Designing a Minibinder Against Cmr5

Our target is the CRISPR type III-B/RAMP module-associated protein Cmr5 from Exiguobacterium, and the binder is a 63-residue minibinder. Structures and outcomes alike are computed, not measured: each effect comes from comparing how a structure prediction model scores the interfaces.

The target, possibly one domain of the full protein: MNTLHSIDQLRAGFSYDAIQIAKESSAKQSEVKSYIKKMPLLIKTNGLAQTLAFYRAKGTGSKSYQIVYEMLSTWFRAETPFKMMTTEDGFLEQVIRLDTRQYMLLTDETILLLNWLRRFADIELKKEG
The starting design: QRSRSDAAEAFRRALRDAVDAGESGDELFNILPRFRRRGPAELRRAFIRAFLAFFFDDFAENR

Folding the sequences together gives this model.
Amino acid sequence: MNTLHSIDQLRAGFSYDAIQIAKESSAKQSEVKSYIKKMPLLIKTNGLAQTLAFYRAKGTGSKSYQIVYEMLSTWFRAETPFKMMTTEDGFLEQVIRLDTRQYMLLTDETILLLNWLRRFADIELKKEG
Amino acid sequence: QRSRSDAAEAFRRALRDAVDAGESGDELFNILPRFRRRGPAELRRAFIRAFLAFFFDDFAENR
């Protein structure tokens, strides 16, 4: 039996789980927290696609950047009810192919998710691990 | 009806097999639909939690 939840409740639930898993990982928690908190400004300044490309590129040498990238990738490809993306194609590759309306919606959704991620990161992350 | 434990273990095994076969991180996302079509919200959470943990651990470099 399915229980109906608002999209914001789904964002919160996913964000809680993602932060708990990051807390349990070998990643440096202070870095994960910092990169989550910086991301909204980078999106506002440089746009969503450029910010994602930066995090993915940095993620090749930094688990902390990769973790934040993968939180967004998993939300949009697998969890969000919006279904703007598929699991079969890469996250950034799909973002750069969106039309203008879809791109703006994805940008807004990313900011909403990052607000929840930041909130739980403030609560759960930053302790010496 | 499968228990949550049995389904989650089968999912983890499928992820391990895919990595051992050389599938990329993006290709691992193709496994999720096979398991997510089923069950209550808690089972879907178990799949997503296992999936995220796999990604976070598979980038494993102790630094």

In the first round, two replacements go into the binder together: F29Y on helix 2 and F56Y on helix 3. The pair comes out behind the starting design in the prediction, so the starting design remains the parent. In that parent, F29 lies against T74, R77 and T87 of the target, while F56 sits among I21, A22, I67 and M71, with its backbone hydrogen-bonded to K63. The model does not settle on a pose for the double variant, so its new contacts can't be read. One possible reason is that F56Y brings a polar hydroxyl to a mostly greasy patch, but the two replacements aren't separated here.

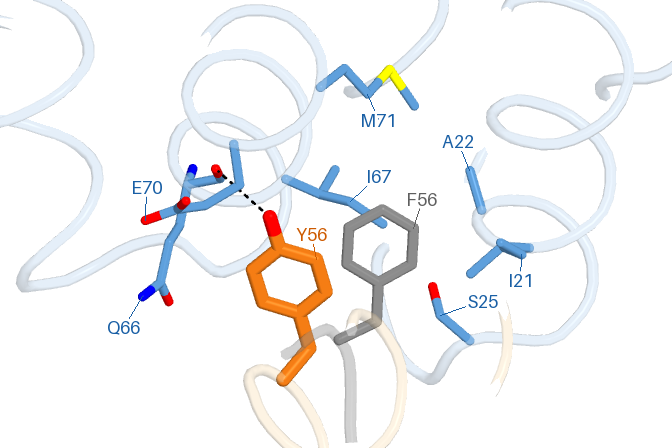
Close-up of F56Y, with the old side chain in gray, the new one in orange, and target residues I21, A22, S25, Q66, I67, E70 and M71 in blue. Here and below, any dashes link polar atoms that lie close in one sampled model; the text counts only contacts that most of the models share.

The next round makes three replacements in the same parent: D26Y and F29E on helix 2, and F56D on helix 3. Computed binding falls a long way, and the parent stays. Before the change, D26 forms a salt bridge with the target's R77, though it also sits near the like-charged E93. F29 and F56 make the contacts we have just seen. The new pose is again too uncertain to interpret. F56D puts a negative charge where the target offers mainly hydrophobic side chains, which probably hurts, and D26Y gives up the charge that pairs with R77. How much each contributes is unknown.

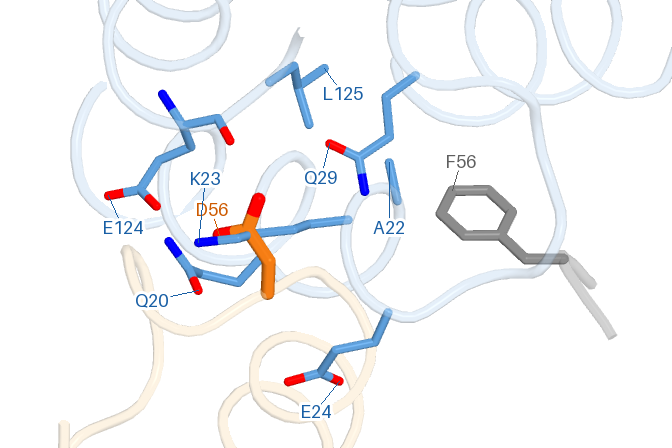
Close-up of F56D, laid onto the earlier design's pose, with target residues Q20, A22, K23, E24, Q29, E124 and L125.

Now F29Y returns, this time with R63N in the C-terminal loop. This version comes out ahead in the prediction, and both replacements carry forward into a new parent. Y29 still lies against T74, R77 and T87, and now touches S73 as well. It also gains hydrogen bonds to E70, S73 and T74, including one to the backbone of T74. Residue 63 has no steady contact with the target before or after. The likely reason for the gain is that tyrosine keeps the aromatic ring and adds a hydroxyl suited to polar neighbors, though R63N came along too.

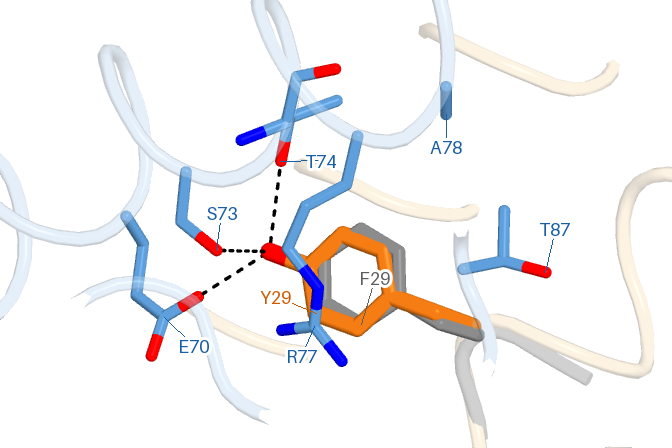
Close-up of F29Y, with target residues E70, S73, T74, R77, A78 and T87.

A single replacement follows on helix 3: A53R. It comes out behind, and the parent is unchanged. That is awkward to explain, because the contacts look richer. A53 has only a glancing touch on I21 of the target, whereas R53 lies against I21 and forms a salt bridge with E24. The charge pairing is sensible chemistry, yet the score drops, and nothing in the contacts says why.

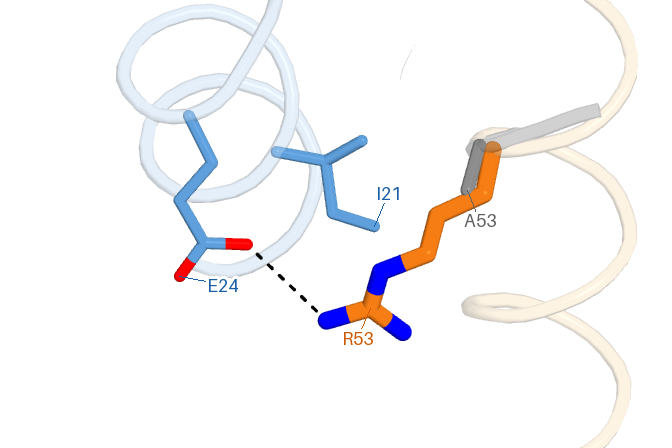
Close-up of A53R, with target residues I21 and E24.

A53R then comes back in company, with P33Q on helix 2 and F59Y in the C-terminal loop. This time computed binding goes up, and all three replacements join the parent. R53 makes the same contacts as it did alone, including the salt bridge with E24. P33 had packed against T87; Q33 only grazes R77, A78 and T87. Residue 59 shows no steady contact either way, and D26 is no longer close to E93. The contacts don't account for the reversal. What the two rounds do show is that A53R can be carried in one setting and not in another.

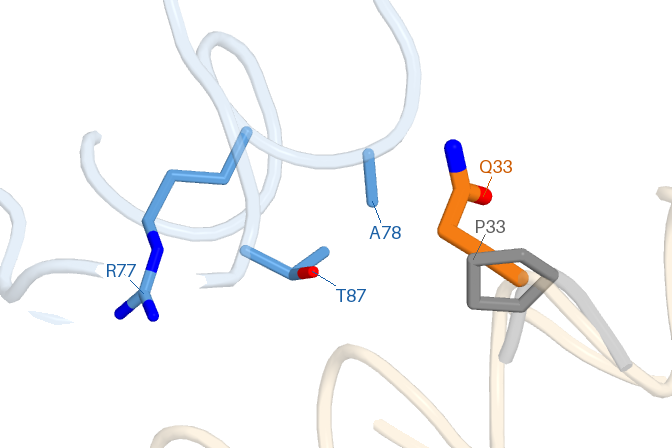
Close-up of P33Q, with target residues R77, A78 and T87.

The next replacement stands alone: G25I, near the start of helix 2. It comes out ahead, and I25 carries forward. G25 has no steady contact with the target, and I25 adds only a light touch on E70. Elsewhere, F55 now packs against Q66, while the backbone of F56 loses its hydrogen bond to K63. The simplest inference is that a larger side chain gives this edge of the interface a little more to press with, although the direct contact is slim.

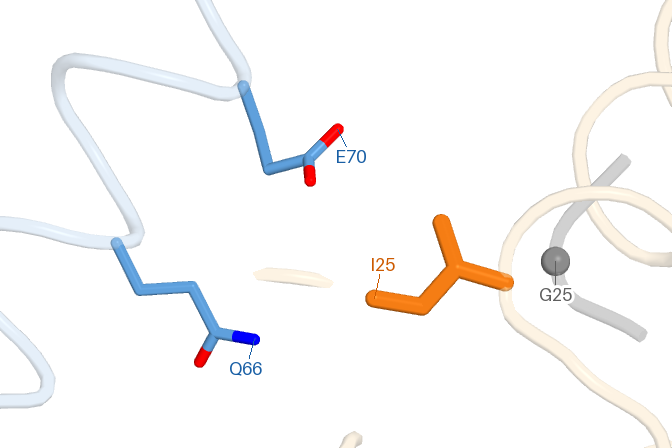
Close-up of G25I, with target residues Q66 and E70.

Two replacements come next: Y29L on helix 2 and F51S on helix 3. The prediction puts this variant far behind, and the parent holds. Y29 had its hydrogen bonds to E70, S73 and T74 along with its packing, and F51 had been resting on T74. The new pose is not dependable enough to show what replaces them. Leucine has no hydroxyl with which to hydrogen-bond, and serine is much smaller than phenylalanine, so a loss on both sides of T74 is plausible. The shares can't be divided.

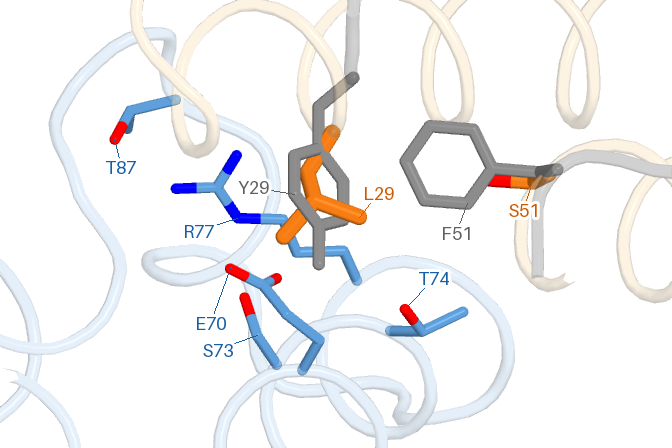
Close-up of Y29L and F51S, with target residues E70, S73, T74, R77 and T87.

Another pair follows: R36D on helix 2 and F56K on helix 3. Computed binding goes down sharply, and neither is kept. In the parent, R36 hydrogen-bonds to the backbone of A78 and forms a salt bridge with E79, while F56 packs on I21, A22, I67 and M71. No trustworthy pose emerges for the variant. R36D sets a negative charge near the negative E79, and F56K takes a positive charge to the greasy patch, so either could be costly.

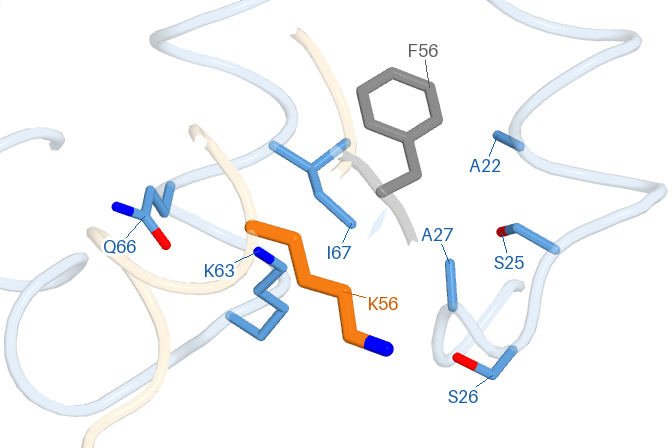
Close-up of F56K, laid onto the earlier design's pose, with target residues A22, S25, S26, A27, K63, Q66 and I67.

Three replacements make up the next round: L52E and F56M on helix 3, and E61D in the C-terminal loop. The result is again far behind, and the parent stays. L52 had been packing on A18, I21 and T74, F56 on its usual four partners, and E61 had a hydrogen bond to Q66. The variant's own contacts remain unresolved. L52E is the natural suspect, since it trades a greasy side chain for a charged one beside A18 and I21. Methionine at 56 is still hydrophobic, so its part in the loss is harder to judge.

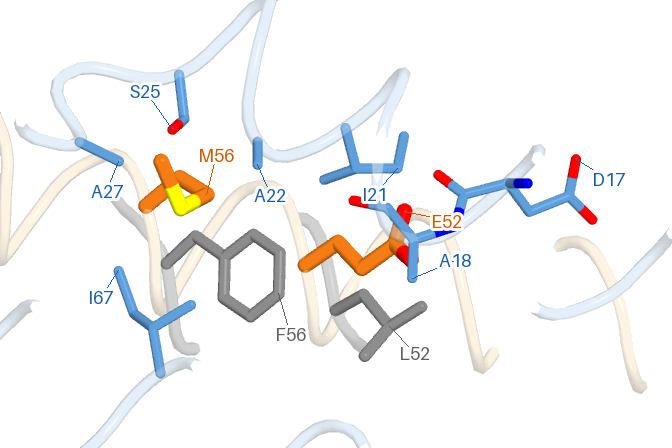
Close-up of F56M and L52E, laid onto the earlier design's pose, with target residues D17, A18, I21, A22, S25, A27 and I67.

Y59I, in the loop after helix 3, is tried by itself. It comes out behind, and Y59 remains. In the current parent, the backbone of Y59 hydrogen-bonds to K63; with I59 that contact disappears. So do the F55 backbone hydrogen bond to K63, the packing of F55 on Q66, and the hydrogen bond from D57 to S26. L52 does gain contact with F14. The loss of several polar contacts may explain the drop, but since Y59's own bond runs through its backbone, the contacts don't say why the side chain matters.

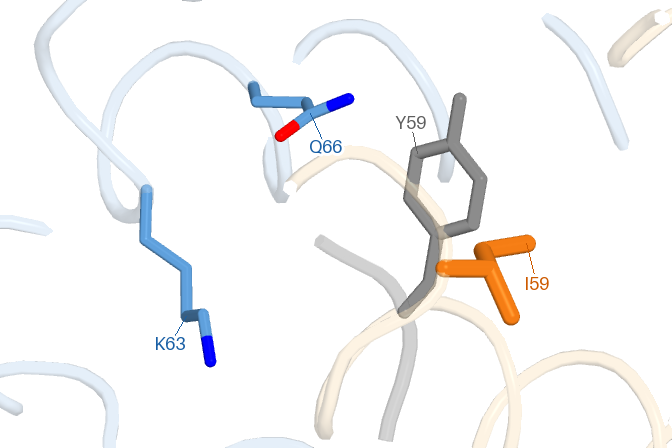
Close-up of Y59I, with target residues K63 and Q66.

Back on helix 2, I25L and Y29R go in together. Computed binding drops heavily, and both are left behind. I25 was only brushing E70, while Y29 was doing far more, with its hydrogen bonds and its packing on S73, T74, R77 and T87. The modelled pose is too unsure to show new contacts. Y29R places a positive charge near the positive R77, a reasonable source of trouble, though I25L can't be cleared.

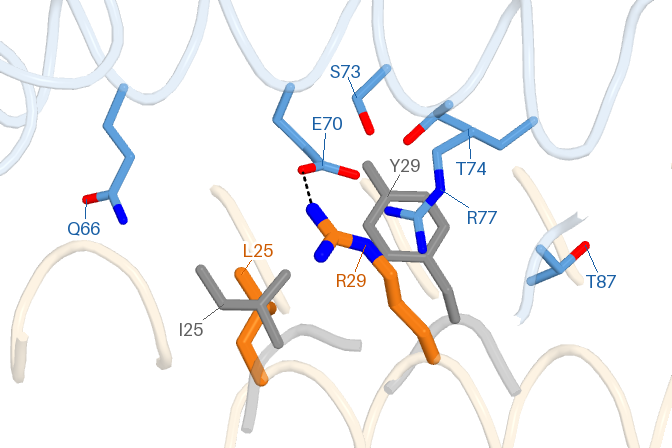
Close-up of Y29R and I25L, with target residues Q66, E70, S73, T74, R77 and T87.

The next two replacements are also on helix 2: D26L and L32Y. They leave the variant far behind, with the parent untouched. D26 holds its salt bridge with R77, and L32 just grazes A78. There is no firm pose to compare. Leucine at 26 cannot pair with R77's charge, which probably counts against it, but the larger ring at 32 may matter as well.

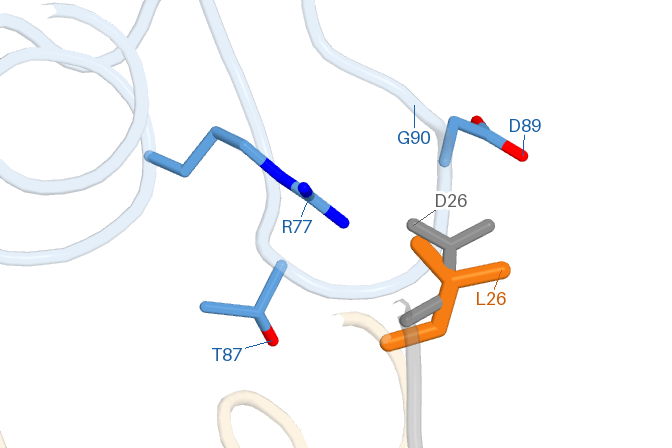
Close-up of D26L, laid onto the earlier design's pose, with target residues R77, T87, D89 and G90.

F55L, on helix 3, is another solo replacement. It comes out ahead and is carried forward. F55 packs on Q66 and E70, with its backbone hydrogen-bonded to K63. L55 keeps the backbone bond and the contact with E70 but gives up Q66, while L52 now reaches F14. A smaller hydrophobic side chain evidently suffices here in the model; the contacts alone don't make the gain obvious.

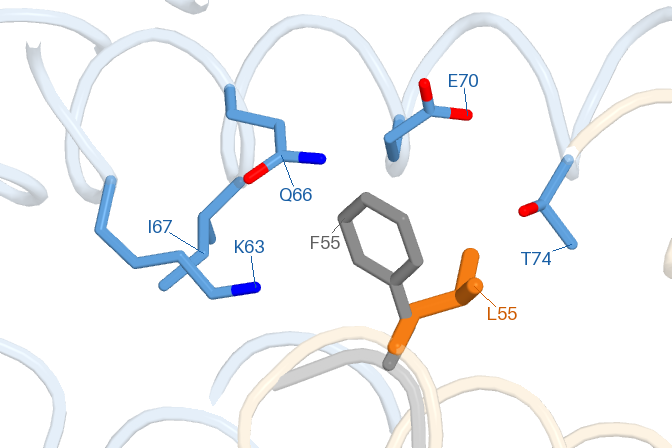
Close-up of F55L, with target residues K63, Q66, I67, E70 and T74.

Then L32W is tested alone on helix 2. The prediction drops it far behind, and L32 stays. W32 packs properly on A78, where L32 had only grazed it, and R44 gains a salt bridge with E79 and a hydrogen bond to that residue's backbone. Against this, R36 loses its salt bridge with E79, L52 loses F14, and the L55 backbone loses K63. Tryptophan's bulk may be disturbing contacts farther away.

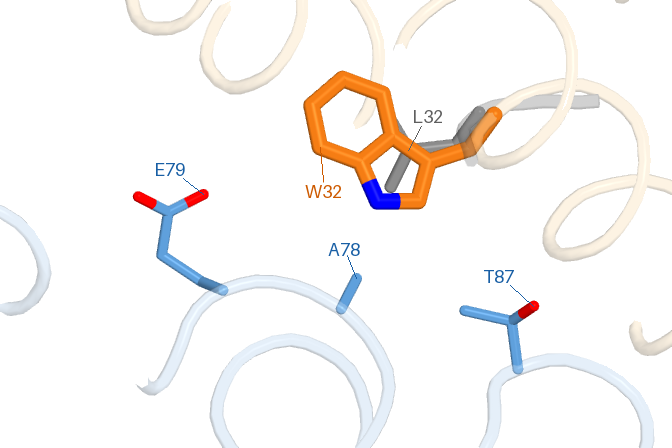
Close-up of L32W, with target residues A78, E79 and T87.

R36L on helix 2 now joins E61Y in the C-terminal loop. Computed binding goes up, and both enter the parent. L36 barely meets A78, and the hydrogen bond and salt bridge of R36 are gone. E61 had packed on T60 and Q66 and hydrogen-bonded to Q66. Y61 spreads over R56, G59, T60, Q66 and E70, and hydrogen-bonds to E70. The broad contact of the tyrosine looks like the better explanation, but the pair was never split.

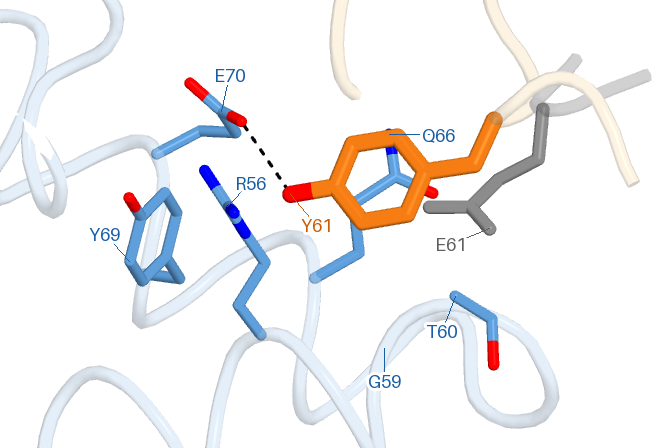
Close-up of E61Y, with target residues R56, G59, T60, Q66, Y69 and E70.

Two neighbors on helix 2 change next: Y29L and N30Q. The variant comes out behind, and the parent stands. L29 still packs on T74 and R77 and picks up T87, but every hydrogen bond of Y29 is lost. Q30 keeps its packing on T87 and now hydrogen-bonds to that residue's backbone. Y61 also loses its bond to E70. The missing hydroxyl at 29 is a likely cause, with N30Q's share unknown.

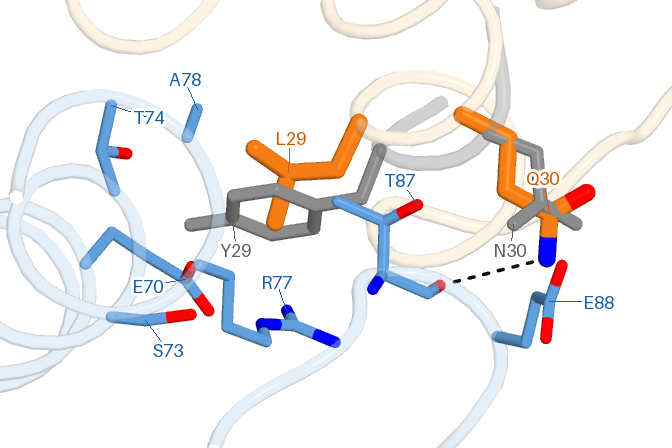
Close-up of Y29L and N30Q, with target residues E70, S73, T74, R77, A78, T87 and E88.

This round combines N30A and L32W on helix 2 with Y59I in the loop. It comes out behind, and none is kept. N30 had packed on and hydrogen-bonded to T87; A30 has no steady contact. W32 packs on T74, R77 and A78, more than L32 manages. I59 only skims K63 and Q66, and the backbone bond of Y59 is gone. I25 loses E70, F51 loses T74, and the L55 backbone loses K63. Alanine is too small and nonpolar to replace asparagine's hydrogen bond, one plausible part of a shared loss.

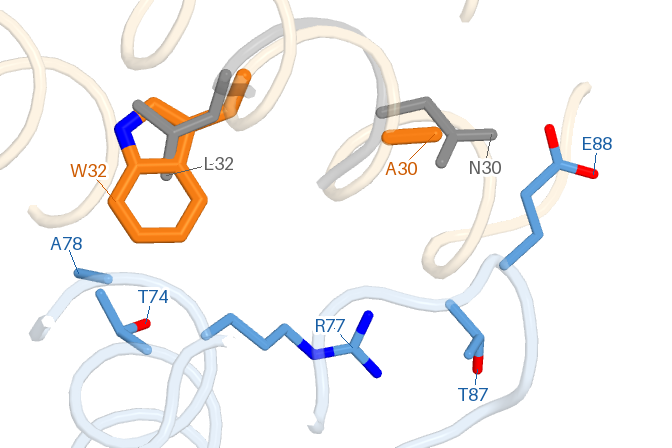
Close-up of L32W and N30A, with target residues T74, R77, A78, T87 and E88.

That leaves the parent from the R36L and E61Y round as the best design overall, predicted to be far ahead of the start. It carries G25I, F29Y, P33Q, R36L, A53R, F55L, F59Y, E61Y and R63N.

The best design: QRSRSDAAEAFRRALRDAVDAGESIDELYNILQRFLRRGPAELRRAFIRAFLRFLFDDYAYNN

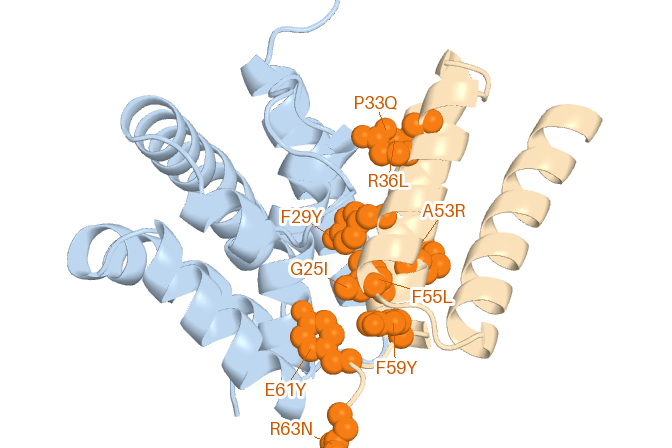
The whole final complex, with the target in pale blue, the binder in pale orange, and the side chains that differ from the start as orange spheres.

So what does this target want from a binder, as far as the predictions go? At its center they favor a hydrophobic face on helix 3. F56 sits among I21, A22, I67 and M71, and every variant there, whether Y, D, K or M, lost, though always with company. I48, F51 and L52 add greasy contacts around F14, A18, I21 and T74, so polar or charged replacements look risky there. At 55, leucine is favored over phenylalanine, a cleaner lesson because it was tested alone.

Around that face, the model favors matched charges: R45 and R49 with the target's D17, and D26 with R77. R53 pairs with E24, but A53R helped only in company. Charge pairing isn't always needed, since R36L gave up a salt bridge with E79 in a round that gained.

On helix 2, position 29 favors tyrosine, an aromatic that can also hydrogen-bond; leucine, arginine and glutamate all sat in losing combinations. N30 suits T87, I25 is a small gain at the edge, and L32 is best left alone, because tryptophan lost by itself despite touching more of the target. In the loop, the predictions favor keeping Y59, and Y61 offers broad contact with a hydrogen bond to E70. Above all, more contacts did not always mean better computed binding, so a new contact is worth weighing against those it disturbs.